# Fitting a nanobody to a DUF3786 domain

A surface that mixes oily and charged side chains poses a chemical problem: a binder must cover the nonpolar patches without stranding charges away from water. The target here, a DUF3786 domain-containing protein from Desulfobacterales, presented such a surface, built mostly from helices. All structures and outcomes below came from computer prediction, and none was confirmed by experiment.

Target sequence: MPIQEQVLILHYMMGGTSPVPASPGNWIAYREIPGASFYFGPFVKRAVNPLKKVFGRNVSGLVRAAEMLAGKAIEAGDAGFEFHLLPHAPMRLILWEGDEEFEPEANILFSESIADFFSPEDVAWYAGMLVYRLIALSV

Starting nanobody: QVQLQESGGGLVQAGGSLRLSCKASGISVDDALMTWYRQAPGKERELVALIDFDGDADTVDSVKGRFTISRDNVQNTVYLEMNNLKPEDTAVYYCNAVPFDTVEFYWGQGTQVTVSS

Backbone model:
Amino acid sequence: MPIQEQVLILHYMMGGTSPVPASPGNWIAYREIPGASFYFGPFVKRAVNPLKKVFGRNVSGLVRAAEMLAGKAIEAGDAGFEFHLLPHAPMRLILWEGDEEFEPEANILFSESIADFFSPEDVAWYAGMLVYRLIALSV
Amino acid sequence: QVQLQESGGGLVQAGGSLRLSCKASGISVDDALMTWYRQAPGKERELVALIDFDGDADTVDSVKGRFTISRDNVQNTVYLEMNNLKPEDTAVYYCNAVPFDTVEFYWGQGTQVTVSS
């Protein structure tokens, strides 16, 4: 197990000594995570930008990669998926495909309870981990 | 210019071991997503293992516990250590690099691994 993944698991276990069931109530944007302002740039660079670059004009590639990673399709954007890589810390990925008039757009949403388990830096790292696994599966 | 050169393939009996190497130039292996893929005759290319720029490594379930990906930043090389090899591991193994920020795909030429029963 990689050291950074081990750190994420340790933070998860320490924060969630009495874990809540997997259904997350509400979904929040990265900026809504307490203390996230310092880490927003790194979050965009690590996760949102690669997601848009690889899949922004290749929605079908995202769909195939997401299914291989056991993502659950949701009705959002041109493609949307919910991932449960870690218990109680689900993520949603939403992509709007670009065309000749519009640049692609993407968003990654988190359960409202994610701050119980992760710092903003950990969340940015966790989101990047998801995106780069999808990139590897889309090749 | 980015170049990847795989080596370490060959013929091995089932149960044996091999260590593949991917020597990179023009990019630092700790600044990219480094991935091993394989393609058996008549099959689609499939992911085998990855190590990201943060050092977070993973392998697909079919090789978990048998294959380990690692990197050496001084030698600028990524390794795939393959143990308890099986005939179904027979394939051409490819190294791939996706640099942080640019997200361009670079491929090696591949190295053949043949596992005899």

Numbering runs sequentially along each chain rather than following an antibody scheme. Initially, the binder's CDR1 lay against target Y132, CDR2 reached the N-terminus, W125 and R133, and CDR3 extended from K45 to V139. Framework residues covered target A136, L137 and V139. Each mutant was built on the best design so far, called the baseline, and compared with it.

## 1. T35N and G55S

This mutant, with T35N in CDR1 and G55S in CDR2, was inferior by the score. Binder T35 had grazed target A136, and G55 had grazed target P2. No reliable complex emerged, so the cause was unclear, although asparagine may suit a nonpolar neighbor poorly. The starting design remained the baseline.

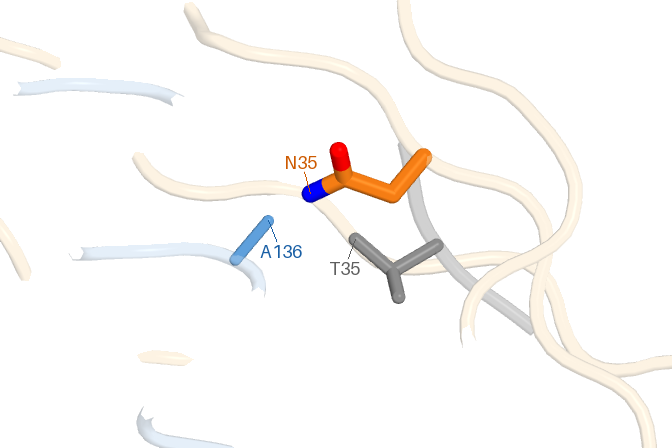
T35N near target A136, with the old side chain gray, the new one orange and the target blue. These views use one predicted model apiece and draw its polar contacts as dashes; some don't hold up in repeat predictions, and the text doesn't count them.

## 2. V98I, D101E and V103W

Together, these CDR3 mutations were predicted to be highly beneficial. Binder V103 had covered target P50 and K53, and the broad tryptophan ring also reached V54, Y132 and I135. Binder I98 newly brushed target I135 and V139, while E101 lost the aspartate's salt bridge to target K45.

Elsewhere, binder D52 gained a salt bridge to target R46 and contact with Y132, binder Y37 settled against A136, and binder F100 left R46. Greater nonpolar coverage and the new ion pair may have helped, but no mutation was tested alone. All three entered the baseline.

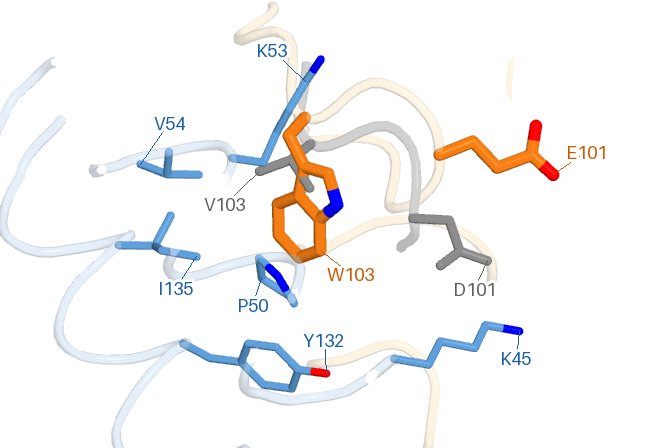
V103W and D101E with target K45, P50, K53, V54, Y132 and I135.

## 3. F53R, D54Y and F100M

F53R and D54Y in CDR2, with F100M in CDR3, gave an inferior score. Binder position 53 lost its contact with target Y132, although M100 gained one that F100 had lacked. Binder Y54 lay against target R46 but could not reproduce the aspartate's salt bridge. Removing an acid and adding a base near that arginine plausibly hurt, and the baseline stood.

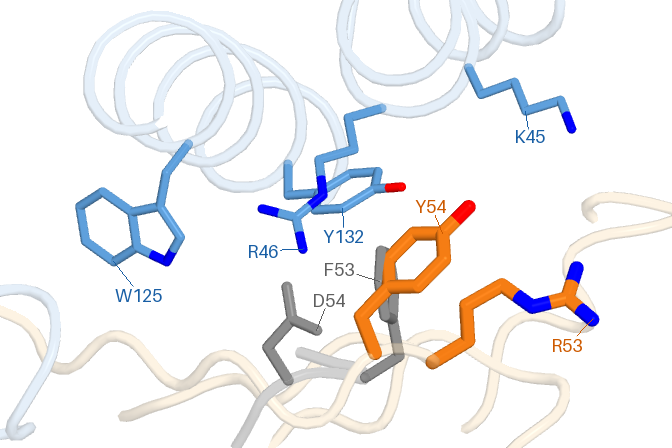
D54Y and F53R with target K45, R46, W125 and Y132.

## 4. A57T, D58E and W103V

The prediction for A57T and D58E in CDR2, plus W103V in CDR3, was strongly deleterious. Binder T57 lost alanine's light contact with target P2 and E5, while E58 kept the salt bridge to target R133. Binder V103 retained target P50, K53 and V54 but gave up Y132 and I135.

Binder D52 also let go of target R46 and Y132, while T102 gained a backbone hydrogen bond to target K53. The losses could not be assigned to one mutation, and the mutant was dropped.

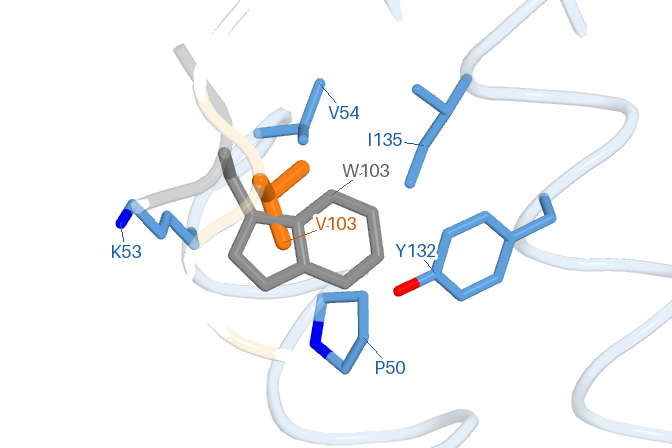
W103V with target P50, K53, V54, Y132 and I135.

## 5. D52Q and F105W

Pairing D52Q in CDR2 with F105W in CDR3 was far inferior by the score. Binder D52 had formed a salt bridge with target R46 and touched Y132, while F105 had rested on target V139. The model could not place this mutant reliably. Lost charge or a crowded ring could have been responsible, and neither mutation was kept.

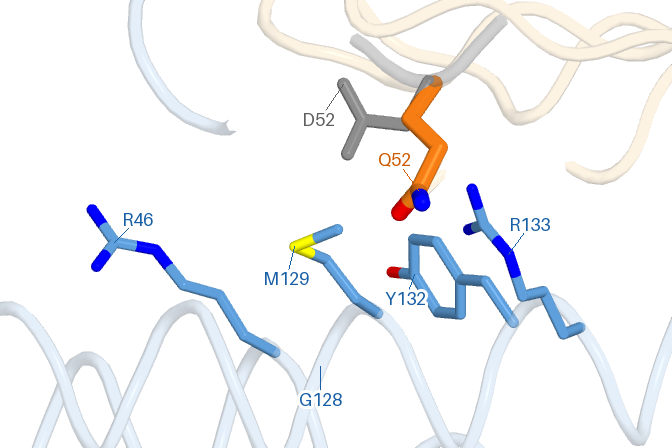
D52Q with target R46, G128, M129, Y132 and R133.

## 6. D54V, D58G and T59I

These CDR2 mutations were predicted to be severely deleterious. Binder D54 and D58 had paired with target R46 and R133, respectively, and T59 had skimmed R133. Removing both carboxylates may have left the arginines poorly compensated, though no dependable structure was available to show it. The baseline was unchanged.

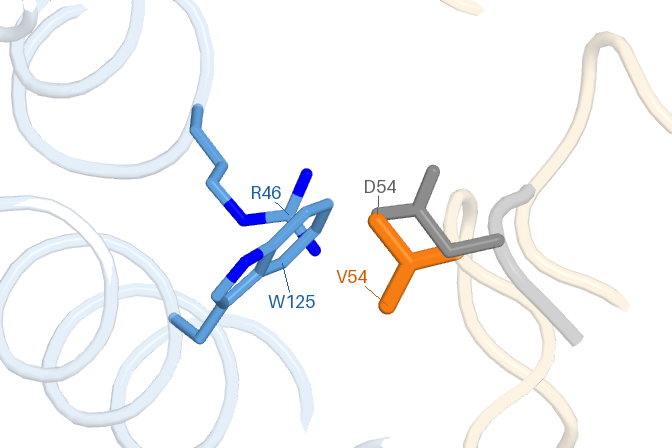
D54V, laid onto the baseline pose, with target R46 and W125.

## 7. D56I, W103R and F105R

The score judged D56I in CDR2, with W103R and F105R in CDR3, much inferior. Binder D56 had touched target Q4, W103 had spanned the patch from target P50 to I135, and F105 had covered V139. The docking became uncertain, perhaps because two positive charges now faced largely nonpolar surfaces, one bordered by target K53. The mutant was discarded.

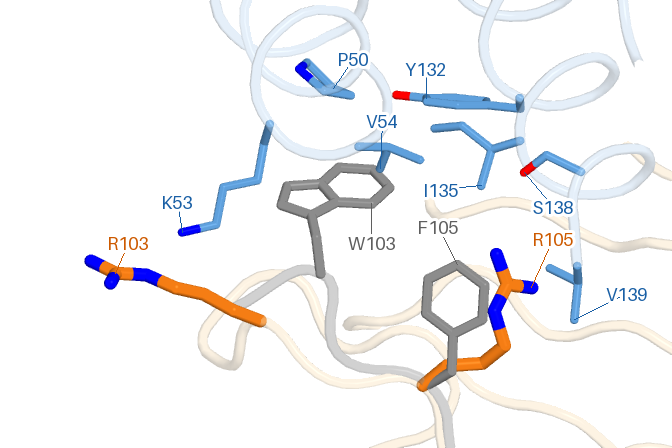
W103R and F105R, overlaid on the baseline pose, with target P50, K53, V54, Y132, I135 and V139.

## 8. L33N, T35V and D52T

Combining L33N and T35V in CDR1 with D52T in CDR2 was strongly deleterious in the prediction. Binder L33 and D52 had both contacted target Y132, D52 had paired with R46, and T35 had grazed A136. No trustworthy arrangement was found. Giving up both a nonpolar contact and an ion pair was a plausible cause, and the baseline held.

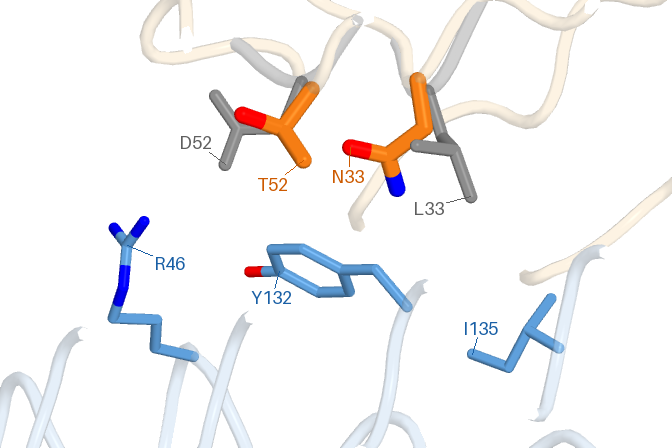
D52T and L33N, laid onto the baseline pose, with target R46, Y132 and I135.

## 9. L50F, F53L and T102A

This mutant, carrying L50F and F53L in CDR2 and T102A in CDR3, scored as markedly inferior. Binder L50 had lightly touched target Y132, R133 and A136, F53 had leaned on Y132, and T102 had brushed target K53. The complex was too uncertain to interpret, although a rigid ring at binder position 50 might have crowded the helix. Nothing was carried forward.

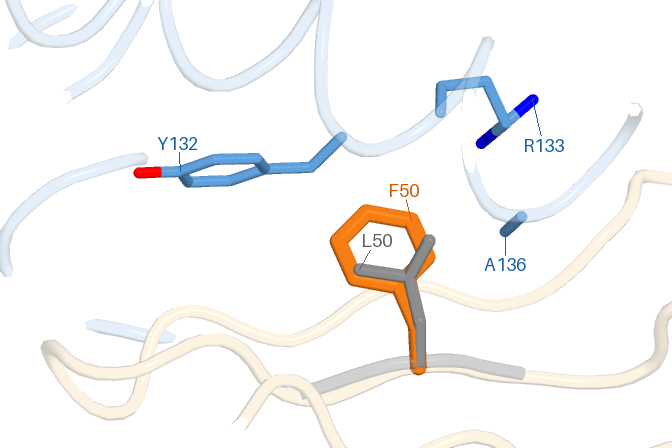
L50F, overlaid on the baseline pose, with target Y132, R133 and A136.

## 10. D52T, A57M and W103Y

A large deleterious effect was predicted for D52T and A57M in CDR2 with W103Y in CDR3. The mutations removed binder D52's charge beside target R46, enlarged A57 near target P2 and E5, and shrank the ring that had covered target P50 and its neighbors. Without a credible complex, these effects could not be separated, though D52T had also appeared in mutant 8. The baseline stayed.

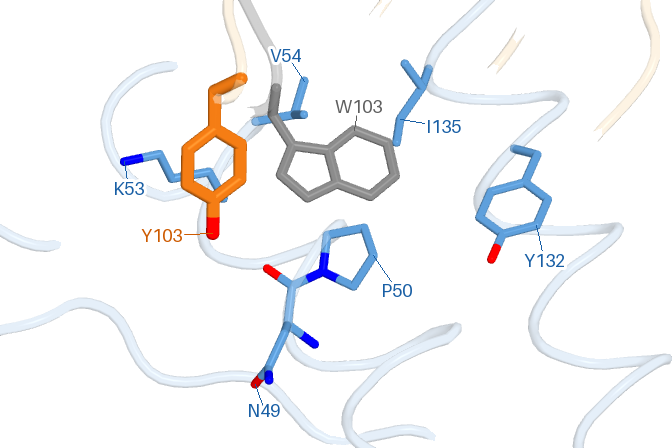
W103Y, laid onto the baseline pose, with target P50, K53, V54, Y132 and I135.

## 11. F53D, D56N and A57V

With these CDR2 mutations, the design was superior by the score. Binder position 53 traded its contact with target Y132 for a salt bridge to R46. Binder N56 kept target Q4 and added W125, while V57 sat more firmly against target P2 than alanine had.

An acid at binder position 53 probably suited the target's arginine better than the base in mutant 3, and neutralizing D56 may have eased repulsion from target E5. The three mutations shared the credit and joined the baseline.

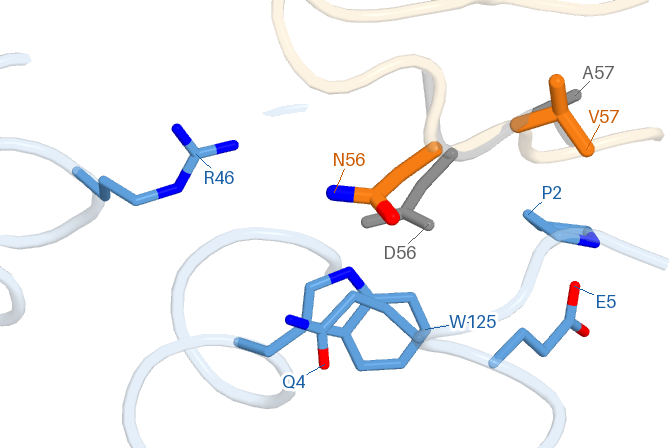
D56N and A57V with target P2, Q4, E5, R46 and W125.

## 12. L50E, N56S and D58T

This CDR2 combination was predicted to be very deleterious. Binder L50 had skimmed target Y132, R133 and A136, N56 had met Q4 and W125, and D58 had paired with R133. No convincing complex formed in the model. An acid at position 50 apparently could not make up for the other changes and may itself have been costly to bury. The mutant was set aside.

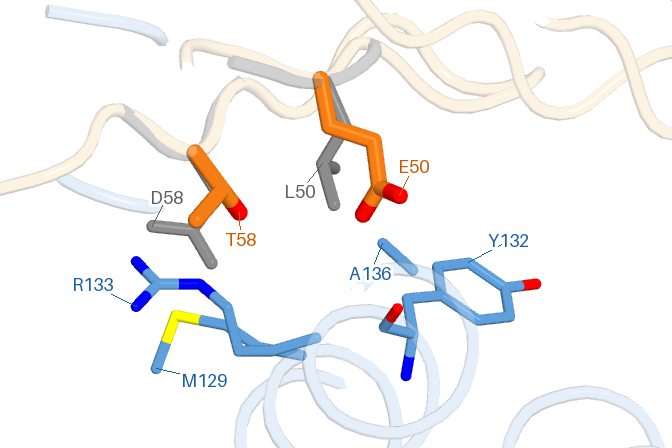
D58T and L50E, overlaid on the baseline pose, with target M129, Y132, R133 and A136.

## 13. L33F, D54N and T102R

L33F in CDR1, D54N in CDR2 and T102R in CDR3 proved far inferior by the score. Binder F33 still met target Y132, and R102, like the threonine, only brushed target K53. Binder N54 kept a faint contact with target R46 but no salt bridge. Binder D52 lost its bridge to R46 too, and Y37 lost its close fit against A136. The larger ring may have shifted the interface, and the baseline was retained.

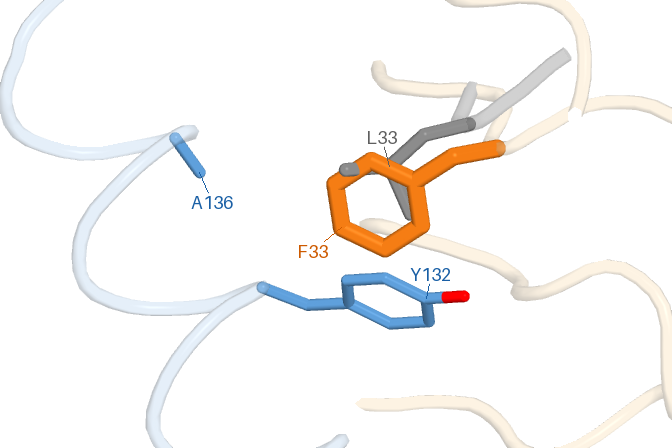
L33F with target Y132 and A136.

## 14. N56S and F100R

The model rated N56S in CDR2 with F100R in CDR3 as strongly deleterious. In this baseline, binder N56 had contacted target Q4 and W125, and F100 had rested against Y132. The mutant's position was unresolved. Serine may have been too short, or arginine unwelcome near the target's basic helix. Both were rejected.

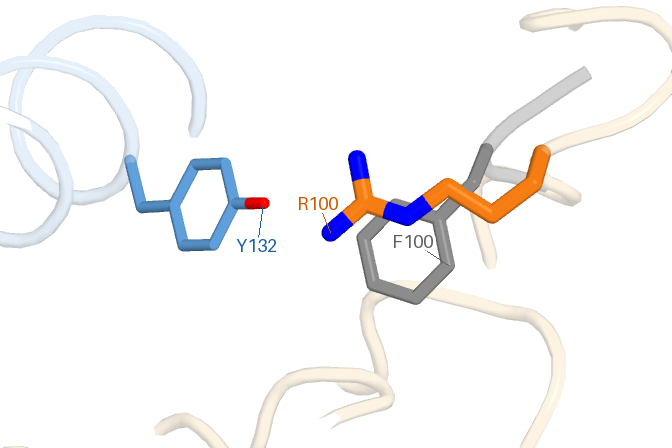
F100R, laid onto the baseline pose, with target Y132.

## 15. L33V, V57Y and W103R

Much inferior by the score was the mutant with L33V in CDR1, V57Y in CDR2 and W103R in CDR3. It shortened the binder's side chain against target Y132, enlarged the one against P2 and put a positive charge near target K53. As in mutant 7, which shared W103R, no reliable placement emerged, consistent with charge repulsion but not proving it. The baseline carried on.

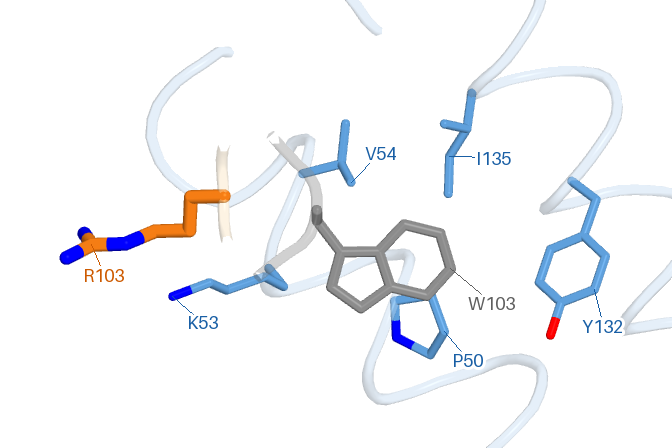
W103R, overlaid on the baseline pose, with target P50, K53, V54, Y132 and I135.

## 16. D54G and W103V

D54G in CDR2 and W103V in CDR3 were predicted to be beneficial together. Binder G54 gave up the salt bridge to target R46 and lay lightly along P2, I3, Q4 and W125. Binder V103 covered only target P50 and K53, and D52 lost R46 and Y132. However, binder D53 gained target W125, and N56 moved against target E5, hydrogen bonding to its backbone.

Glycine may have let CDR2 settle toward the target's N-terminus. Since W103V had also appeared in the much inferior mutant 4, its effect seemed to depend on the accompanying mutations. This pair entered the baseline.

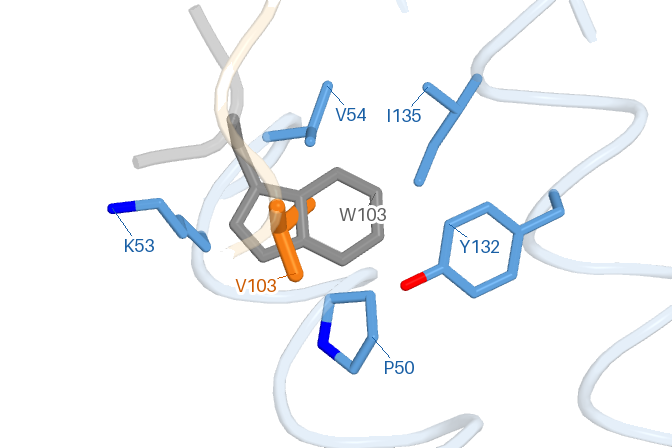
W103V with target P50, K53, V54, Y132 and I135.

## 17. D52E, N56G and F100I

D52E and N56G in CDR2, with F100I in CDR3, made the score greatly inferior. Binder position 52 exchanged target W125 for a salt bridge to R133. Binder G56 only grazed target P2 and E5, losing asparagine's hydrogen bond and its contact with M129. Binder I100 kept target Y132 but lost R46, while T102 gained a backbone hydrogen bond to target K53. The new polar contacts apparently did not repay the losses, and the baseline stood.

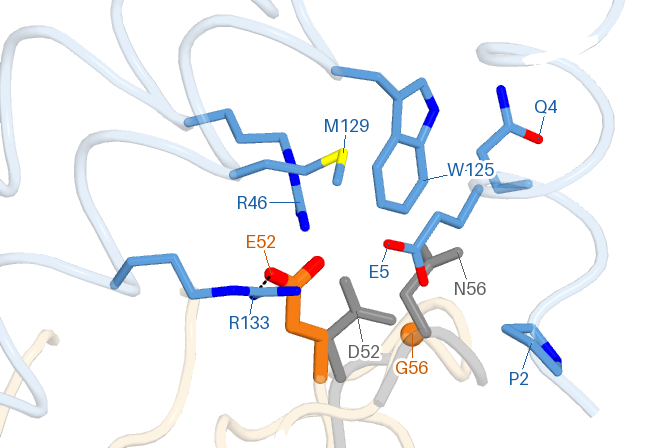
N56G and D52E with target P2, Q4, E5, R46, W125, M129 and R133.

## 18. D52Q, N56G and E104R

For D52Q and N56G in CDR2 plus E104R in CDR3, the prediction was strongly deleterious. Binder Q52 preserved the contact with target W125, but G56 merely brushed W125 and lost E5 and M129. Binder position 104 had no stable contact before or after, and F100 lost target R46. The recurring loss of N56 was a likely contributor, as was a more positive binder facing a basic site. The mutant was not kept.

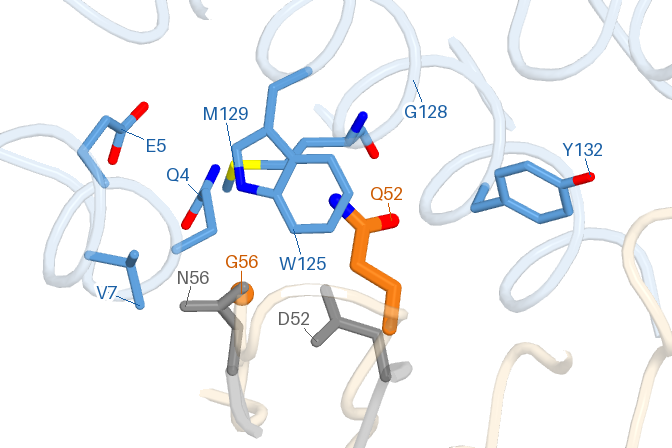
N56G and D52Q with target Q4, E5, W125, M129 and Y132.

## What the predictions favored

Mutant 16 was the best design overall, far superior to the start by the score and with a confidently modelled interface. It carried F53D, D54G, D56N, A57V, V98I and D101E, with position 103 back at valine.

Final nanobody: QVQLQESGGGLVQAGGSLRLSCKASGISVDDALMTWYRQAPGKERELVALIDDGGNVDTVDSVKGRFTISRDNVQNTVYLEMNNLKPEDTAVYYCNAIPFETVEFYWGQGTQVTVSS

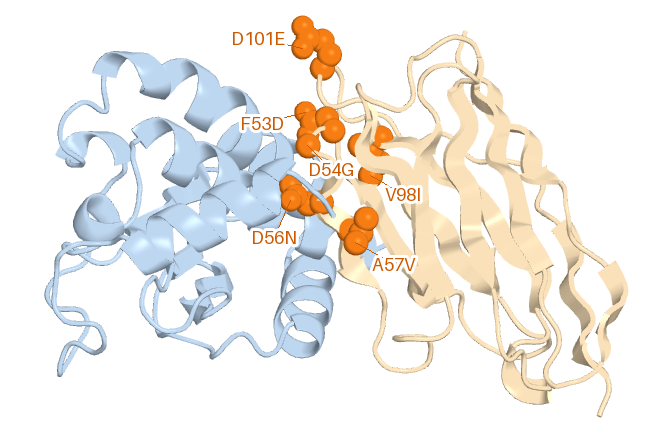
The final complex, with the target pale blue, the binder pale orange and side chains that differ from the start as orange spheres.

The predictions favored nonpolar coverage of the target's C-terminal end. Binder L33 and F100 met Y132, L47 covered A136 and L137, and F105 covered I135 and V139. Binder Y37 and W107 also enclosed V139, with Y37 hydrogen bonding to the A136 backbone. Beside target P50 and K53, either valine or tryptophan could serve at binder position 103, depending on context.

Around that core, the favored design matched acids to the target's bases: binder D53 with R46, D58 with R133 and E101 with K45. Near the target's N-terminus, it used glycine at binder position 54 and a neutral amide, N56, against target E5 and M129, with binder D52 beside W125.

The predictions disfavored every mutant that introduced arginine or replaced binder L33, D52, D58 or N56, although these mutations always came with others. Overall, they favored a nonpolar center, well-placed acids at the rim and a close-fitting CDR2, with no added positive charge.